Shaping a minibinder for a Nocardioides cytidylyltransferase

A protein surface that mixes exposed backbone, hydrophobic side chains and charges poses a difficult chemical problem. A binder has to cover the nonpolar parts while offering each buried polar group a replacement for the water it loses. Here that surface belongs to 2-C-methyl-D-erythritol 4-phosphate cytidylyltransferase from Nocardioides, and its partner is a 66-residue minibinder. All structures and binding effects described here are computed, not measured in a laboratory.

Target sequence: MLVVGRRDGLAFEALHGRPLYLHAATSLVAALAGTEVPVTLLVSDADHARVAAGWSGVVRSSRGGGAVEVMTQQEWWSARSSRPAGALLVHDARCPLASAELLRSVLDQQLLAPEVSLATFRPVTDTVKTVDEGRIAGTIDRERLGALIVPTVVSGAVVGRALSEGAVPPLDDTAALVRWMRERGDVELVKGPSLARRVDDRSAVELLECVDELSRTVRH

Starting binder sequence: RRRRLRRDVERLRRAAERGSARILIDDGSVVEADVEEAPDGFILIMTSAPYLGYAYFYDRRRDLFR

Computed backbone of the complex, before any changes:
Amino acid sequence: MLVVGRRDGLAFEALHGRPLYLHAATSLVAALAGTEVPVTLLVSDADHARVAAGWSGVVRSSRGGGAVEVMTQQEWWSARSSRPAGALLVHDARCPLASAELLRSVLDQQLLAPEVSLATFRPVTDTVKTVDEGRIAGTIDRERLGALIVPTVVSGAVVGRALSEGAVPPLDDTAALVRWMRERGDVELVKGPSLARRVDDRSAVELLECVDELSRTVRH
Amino acid sequence: RRRRLRRDVERLRRAAERGSARILIDDGSVVEADVEEAPDGFILIMTSAPYLGYAYFYDRRRDLFR
């Protein structure tokens, strides 16, 4: 499943001339290539036609991929009883450079330990400090920190528990989803690359584009 | 080094007992974070936009190198 986002239009910003959500959707379809696992693009009502049209353009220019459905969160949840029980892999359009290889490796790791949900993290270079009574209390060692990214895999057991409780997973907020999963079962952390970082504004998209260009130059 | 780790762990453990902490992040903003203890560290979930989460590990970069 890919969450395209709901409000700020950021998923439609261009990276290398292509909308973020199309980068993410292409990687998800590639990660599931040769499987019968369906892909859902989770959208707002306002974005449904735009995302469906954009994806149709990609399908016309590609040679493969599984079945892809474009749904609202309400449609997805309403149809939950008609879907097979199983693990749920959650991707985010704001992580446009999370590769098909990353997505597949996290899914494969979950299949080896199917009772455990997975959250992915990346190394940080950020400085994080605690604040006490309006004063800086200390700096957290960034070499011990990871930033939560995608994919996130909700185990089949946790999905089944949520269905029986009527508890809707917070699919559009990776951090909230990790918390939600931890309340319902074991969660393990998987290391991902720094390129899989989430972008939160246009400046971050431009920076990620520059970082990606540099990483491609080094590969020569 | 041990003293810094012990201080970080002690602060984060007290925050987990309260359920939250205030965190200053690189962009200069101060955010409220829910803090939960985990087997090998802590999980920090920012409760304001832009929906941030961190994991802190007791072992220096143990899971970052695997």

In the starting design, the binder's first strand pairs with the backbone of target Lys129 and Val131, and its fourth strand runs along target Arg144 to Leu148. Acidic residues on its second strand face Arg179 and Arg182 on a target helix. Each mutant is made from, and compared with, the working design, meaning the best one so far.

The predicted binding call for Ile45→Thr is a gain. On the binder's third strand, isoleucine rests against target Ala175, whereas threonine only grazes Ala175 and Arg179. The binder also shifts: its Tyr54 gains a hydrogen bond to target Asp200, and its Gly53 stops pairing with target Leu148. The benefit may come from this new seating more than from any threonine contact. Thr45 is carried forward.

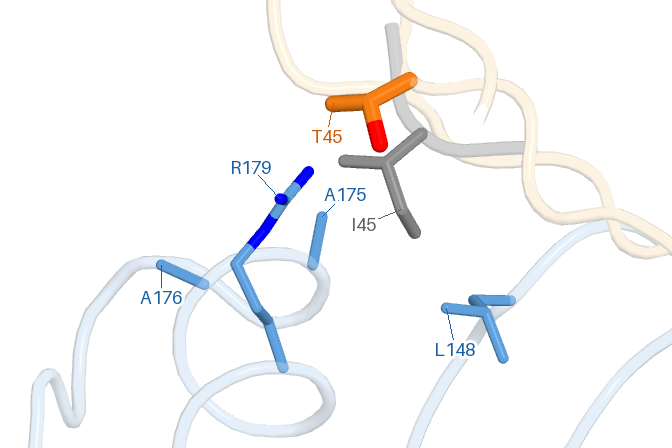
Ile45→Thr near target Leu148, Ala175, Ala176 and Arg179, with the old side chain in gray, the new one in orange and target residues in blue. Only one of the repeated predictions is pictured each time, with dashes for its possible hydrogen bonds; some don't hold up in repeat predictions, and the text doesn't count them.

For Ile43→Trp, the model's output is improved binding. Isoleucine at this third-strand position leans only on target Arg182, while tryptophan also reaches Leu148, Val178 and Leu189. The broad indole ring probably covers a hydrophobic patch that the smaller side chain cannot span. Trp43 joins the working design.

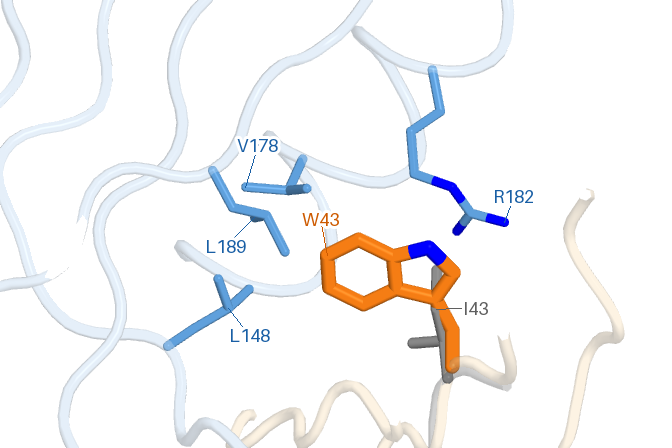
Ile43→Trp with target Leu148, Val178, Arg182 and Leu189.

The model says Gly53→Tyr greatly weakens the interface. This fourth-strand residue keeps its backbone hydrogen bond to target Arg198, and the new ring meets target Asp173, but Arg4 and Asp8 on the binder's helix lose their contacts with target Asp141. Glycine may allow a close approach or backbone shape that tyrosine cannot, so making room for the ring could disturb distant contacts. Gly53 stays.

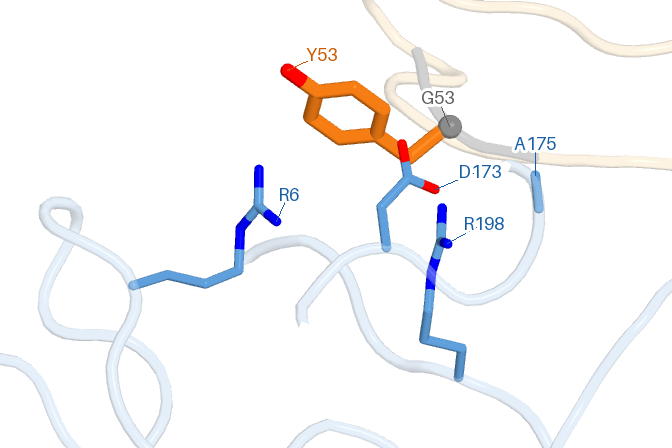
Gly53→Tyr with target residues including Asp173, Ala175 and Arg198.

Glu36→Tyr is expected to lower affinity. The second-strand glutamate forms salt bridges with target Arg179 and Arg182. Tyrosine merely lies against Arg179, and binder Asp34 loses its own salt bridge to that arginine. A neutral ring seems a poor exchange for a negative charge beside this basic helix, and Glu36 is retained.

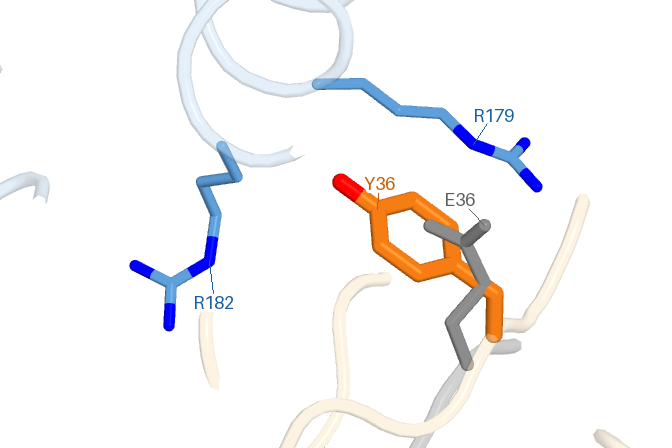
Glu36→Tyr beside target Arg179 and Arg182.

For Ile23→Leu + Phe65→Ser, the computed binding call is a gain. On the first strand, leucine keeps the contact with target Val128 and adds Thr130. In the binder's tail, phenylalanine lies against target Pro123 and Glu143; serine gives up Pro123, but its backbone forms hydrogen bonds with Glu143 and Lys191. Better strand packing, a better seated tail or both could be responsible. Both substitutions are carried forward.

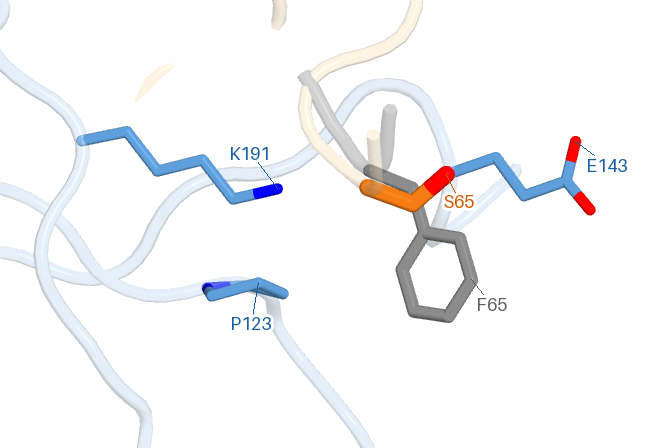
Phe65→Ser with target Pro123, Glu143 and Lys191.

Modelled binding for Asp34→Glu is essentially unaltered. Either acid on the second strand makes a salt bridge to target Arg179. Glutamate loses the aspartate's packing against that arginine, while binder Thr45 picks up a hydrogen bond to it. Side-chain length appears to matter little here when the charge is preserved. The working design keeps Asp34.

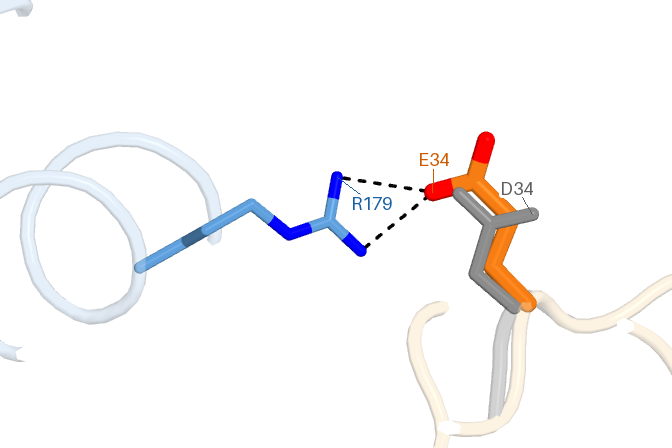
Asp34→Glu facing target Arg179.

According to the model, Arg22→Ser + Ile25→Leu leaves the interface about as strong as before. Both positions lie on the first strand. Serine no longer packs against target Val131 but still pairs with its backbone, an interaction that needs no particular side chain. Leucine holds on to target Val128 and lets go of Asp126, and binder Asp26 loses some hydrogen bonding to target Thr127. These losses apparently cost little in combination, but neither substitution is adopted.

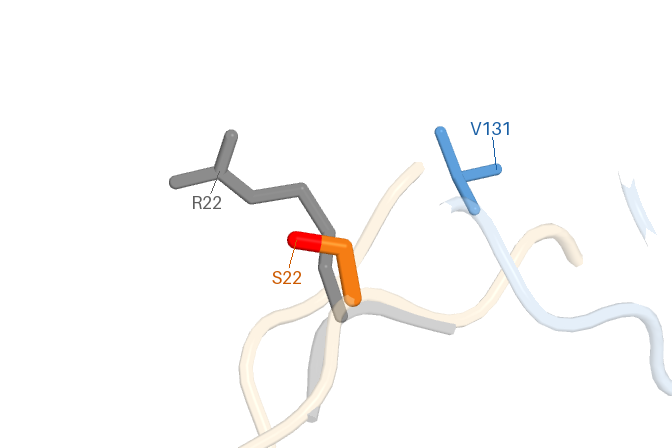
Arg22→Ser next to target Val131.

Leu23→Ile + Trp43→Ile is expected to lower affinity sharply. Position 23 still touches target Val128 and Thr130. Isoleucine at 43, however, loses target Leu148 and Leu189 and only brushes Val178, Arg179 and Arg182. The salt bridges from binder Asp34 to target Arg179 and from binder Glu36 to target Arg182 also disappear. Because tryptophan helps when introduced alone, its removal is the likelier cause. Leu23 and Trp43 remain.

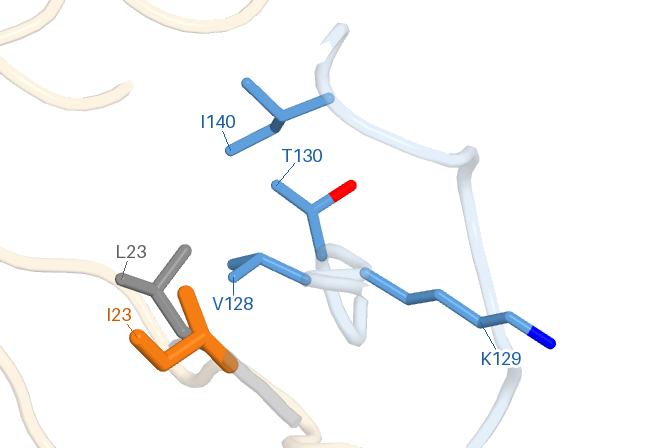
Leu23→Ile with target Val128, Lys129, Thr130 and Ile140.

The predicted binding call for Leu12→Phe + Ala55→Trp is a large loss. On the binder's helix, phenylalanine packs against target Thr130 and Ile140, where leucine scarcely reaches Ile140. On the fourth strand, alanine fits against target Leu148 and Ala175 and pairs with the Leu148 backbone. Tryptophan instead pairs with target Gly146 and lies on Leu189, and the binder moves. The bulky ring plausibly forces the strand out of register, though the two substitutions are not tested separately. Neither is kept.

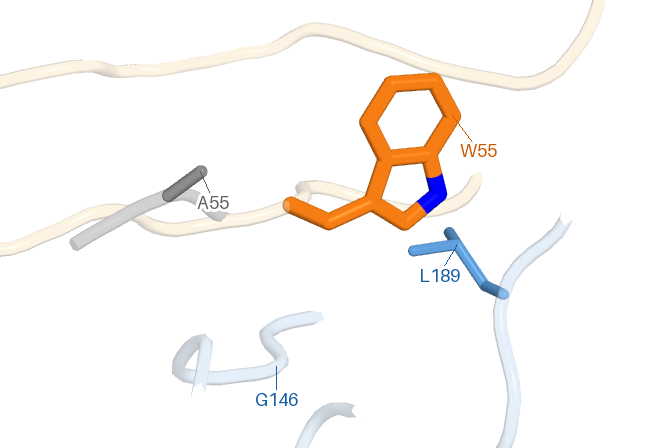
Ala55→Trp with target Gly146 and Leu189, the old binder laid onto the new pose.

For Leu5→Tyr, the model reports impaired binding. Both side chains pack against target Arg144 from the binder's helix. The only other difference is that binder Asp8 no longer sits close to the like charge of target Asp141, which should, if anything, help. The contacts do not explain this result. Leu5 stays.

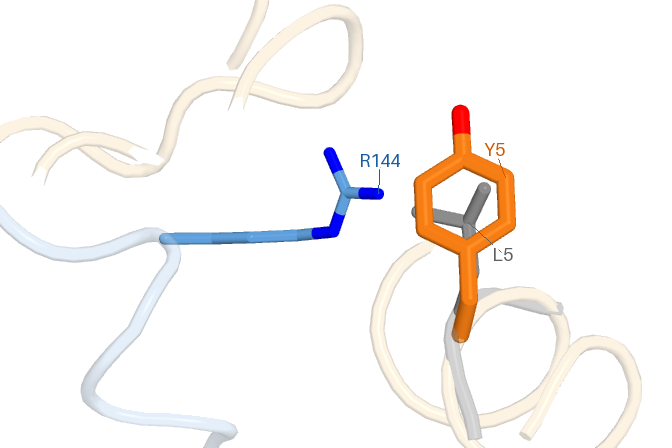
Leu5→Tyr against target Arg144.

The model says Asp59→Ile weakens the interface. At the end of the fourth strand, isoleucine preserves the backbone hydrogen bonding to target Arg144 and adds packing against it. Elsewhere, binder Arg22 and Tyr56 lose their packing with target Val131 and Leu145, respectively, and binder Asp34 loses its salt bridge to target Arg179. These scattered losses may outweigh the local addition. Asp59 is retained.

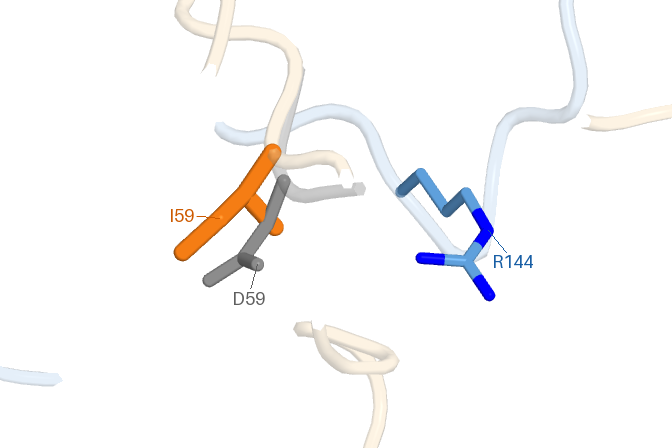
Asp59→Ile beside target Arg144.

Arg60→Pro is expected to reduce affinity for the target. This residue, in the loop after the fourth strand, keeps its backbone hydrogen bond to target Arg144. Its binder neighbor Asp59 loses a hydrogen bond to the same arginine, and binder Asp8 loses one to the backbone of target Asp141. Proline's ring restricts the backbone and may distort the exit from the strand. The working design keeps Arg60.

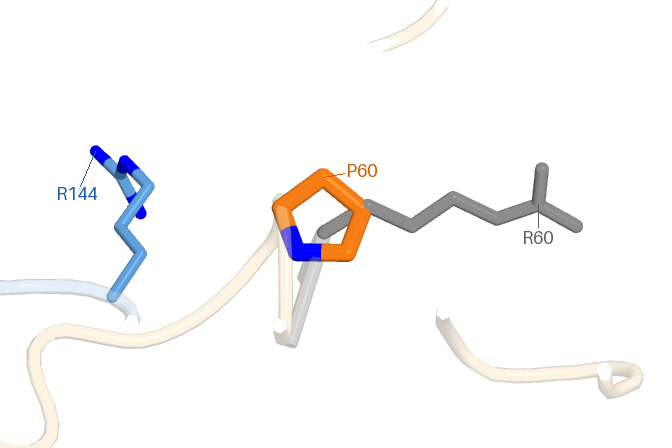
Arg60→Pro near target Arg144.

For Phe57→Val + Tyr58→Glu, the computed binding call is a heavy loss. On the fourth strand, Phe57 covers target Leu189 and pairs with Gly146, while Tyr58 lies across target Ile140, Arg144 and Leu145. Valine loses that packing and pairs with target Arg144 instead, and glutamate hardly touches Arg144 despite their opposite charges. Stripping away aromatic surface probably does the damage, although the share of each ring is unknown. Both rings stay.

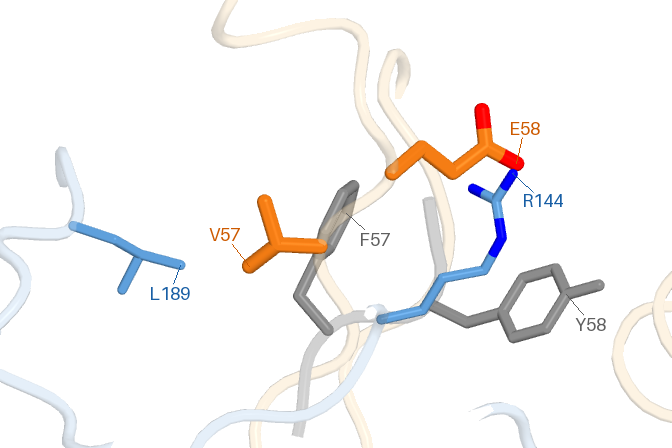
Phe57→Val + Tyr58→Glu with target Arg144 and Leu189, the old binder superposed on the new pose.

The model's output for Tyr58→Asn + Leu64→Ile is severely impaired binding. Asparagine offers a backbone hydrogen bond to target Arg144 but none of the tyrosine's packing. In the binder's tail, Leu64 nestles against target Phe121, Arg144 and Leu145 and pairs with the Glu143 backbone, whereas isoleucine meets only target Leu189 as the binder shifts. Both mutants lacking Tyr58 fare badly, which points to that ring without isolating it. This pair is set aside.

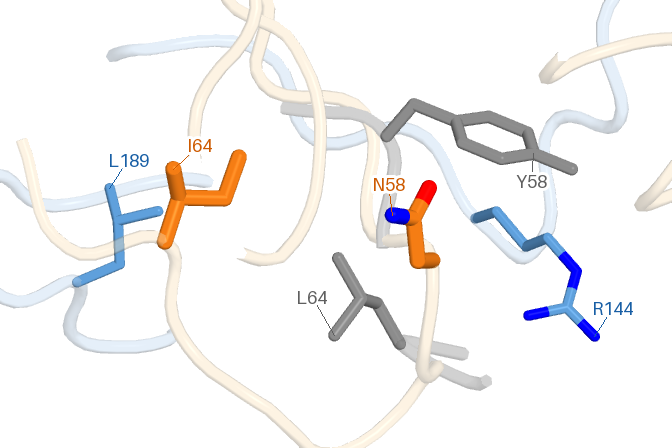
Tyr58→Asn + Leu64→Ile with target Arg144 and Leu189, the old binder laid onto the new pose.

The model says Thr45→Gln leaves the strength of the interface about the same. Where threonine makes only glancing contact, glutamine packs against target Ala175 and Arg179 and forms a hydrogen bond with the Ala175 backbone. The cost of desolvating and ordering a flexible amide may cancel these additions, so a longer set of contacts need not mean a better design. Thr45 remains.

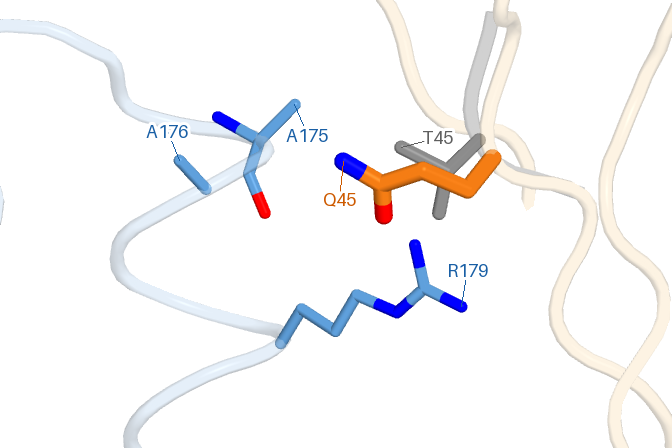
Thr45→Gln with target Ala175, Ala176 and Arg179.

Tyr54→Phe + Asp63→Glu is expected to leave affinity roughly intact. On the fourth strand, phenylalanine still packs against target Arg198 and Asp200 but lacks the hydroxyl that bonds to Asp200. In the tail, either acid sits against the like charge of target Glu143. The hydroxyl therefore looks dispensable, unless the second substitution masks its loss. Neither is carried forward.

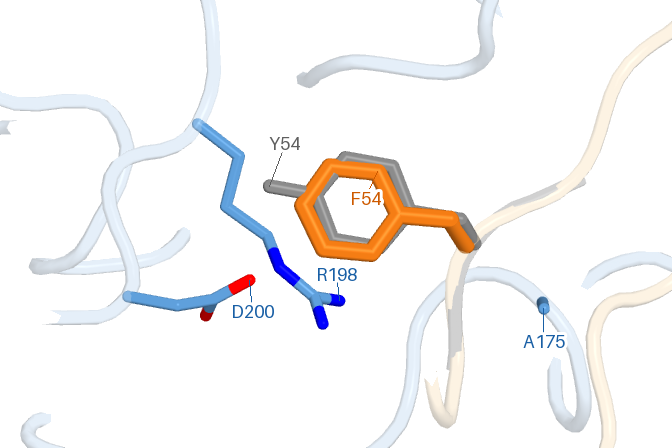
Tyr54→Phe with target Ala175, Arg198 and Asp200.

The best design of the series carries Ile23→Leu + Ile43→Trp + Ile45→Thr + Phe65→Ser. Its predicted binding is far better than that of the starting design, and its interface is modelled with confidence.

Final binder sequence: RRRRLRRDVERLRRAAERGSARLLIDDGSVVEADVEEAPDGFWLTMTSAPYLGYAYFYDRRRDLSR

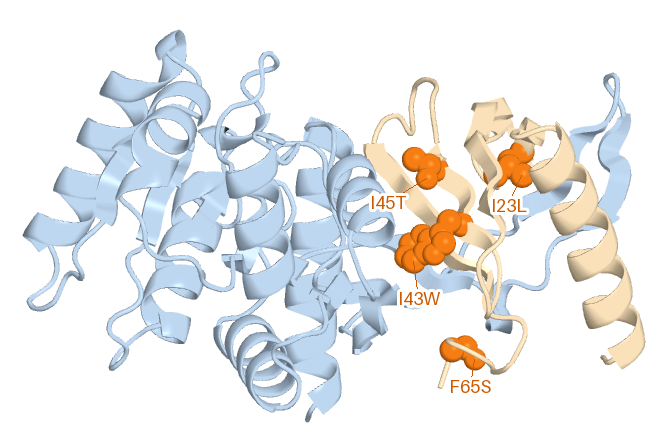
The final complex, with the target in pale blue, the binder in pale orange and the side chains that differ from the start as orange spheres.

Against this target, the predictions favor backbone pairing supported by well-sized hydrophobic side chains. Binder positions 22, 24 and 26 pair with target Val131, Lys129 and Thr127, and positions 55, 57 and 59 with target Leu148, Gly146 and Arg144. Tryptophan is preferred to isoleucine at binder position 43, over the patch around target Leu148, Val178 and Leu189. Glycine suits position 53, a polar threonine or glutamine suits 45, and acids at 34 and 36 complement target Arg179 and Arg182. Paired substitutions suggest, less firmly, a small residue at 55, aromatic rings at 57 and 58, leucine at 64, and Leu23 together with Ser65. Tyrosine and phenylalanine both appear to serve at 54.

The predictions disfavor a bulky ring at binder position 53 and probably at 55, trading the charge at 36 for a ring, and removing aromatic surface from 57 and 58. They also count against tyrosine at 5, isoleucine at 59 and proline at 60, even though each preserves its local contacts.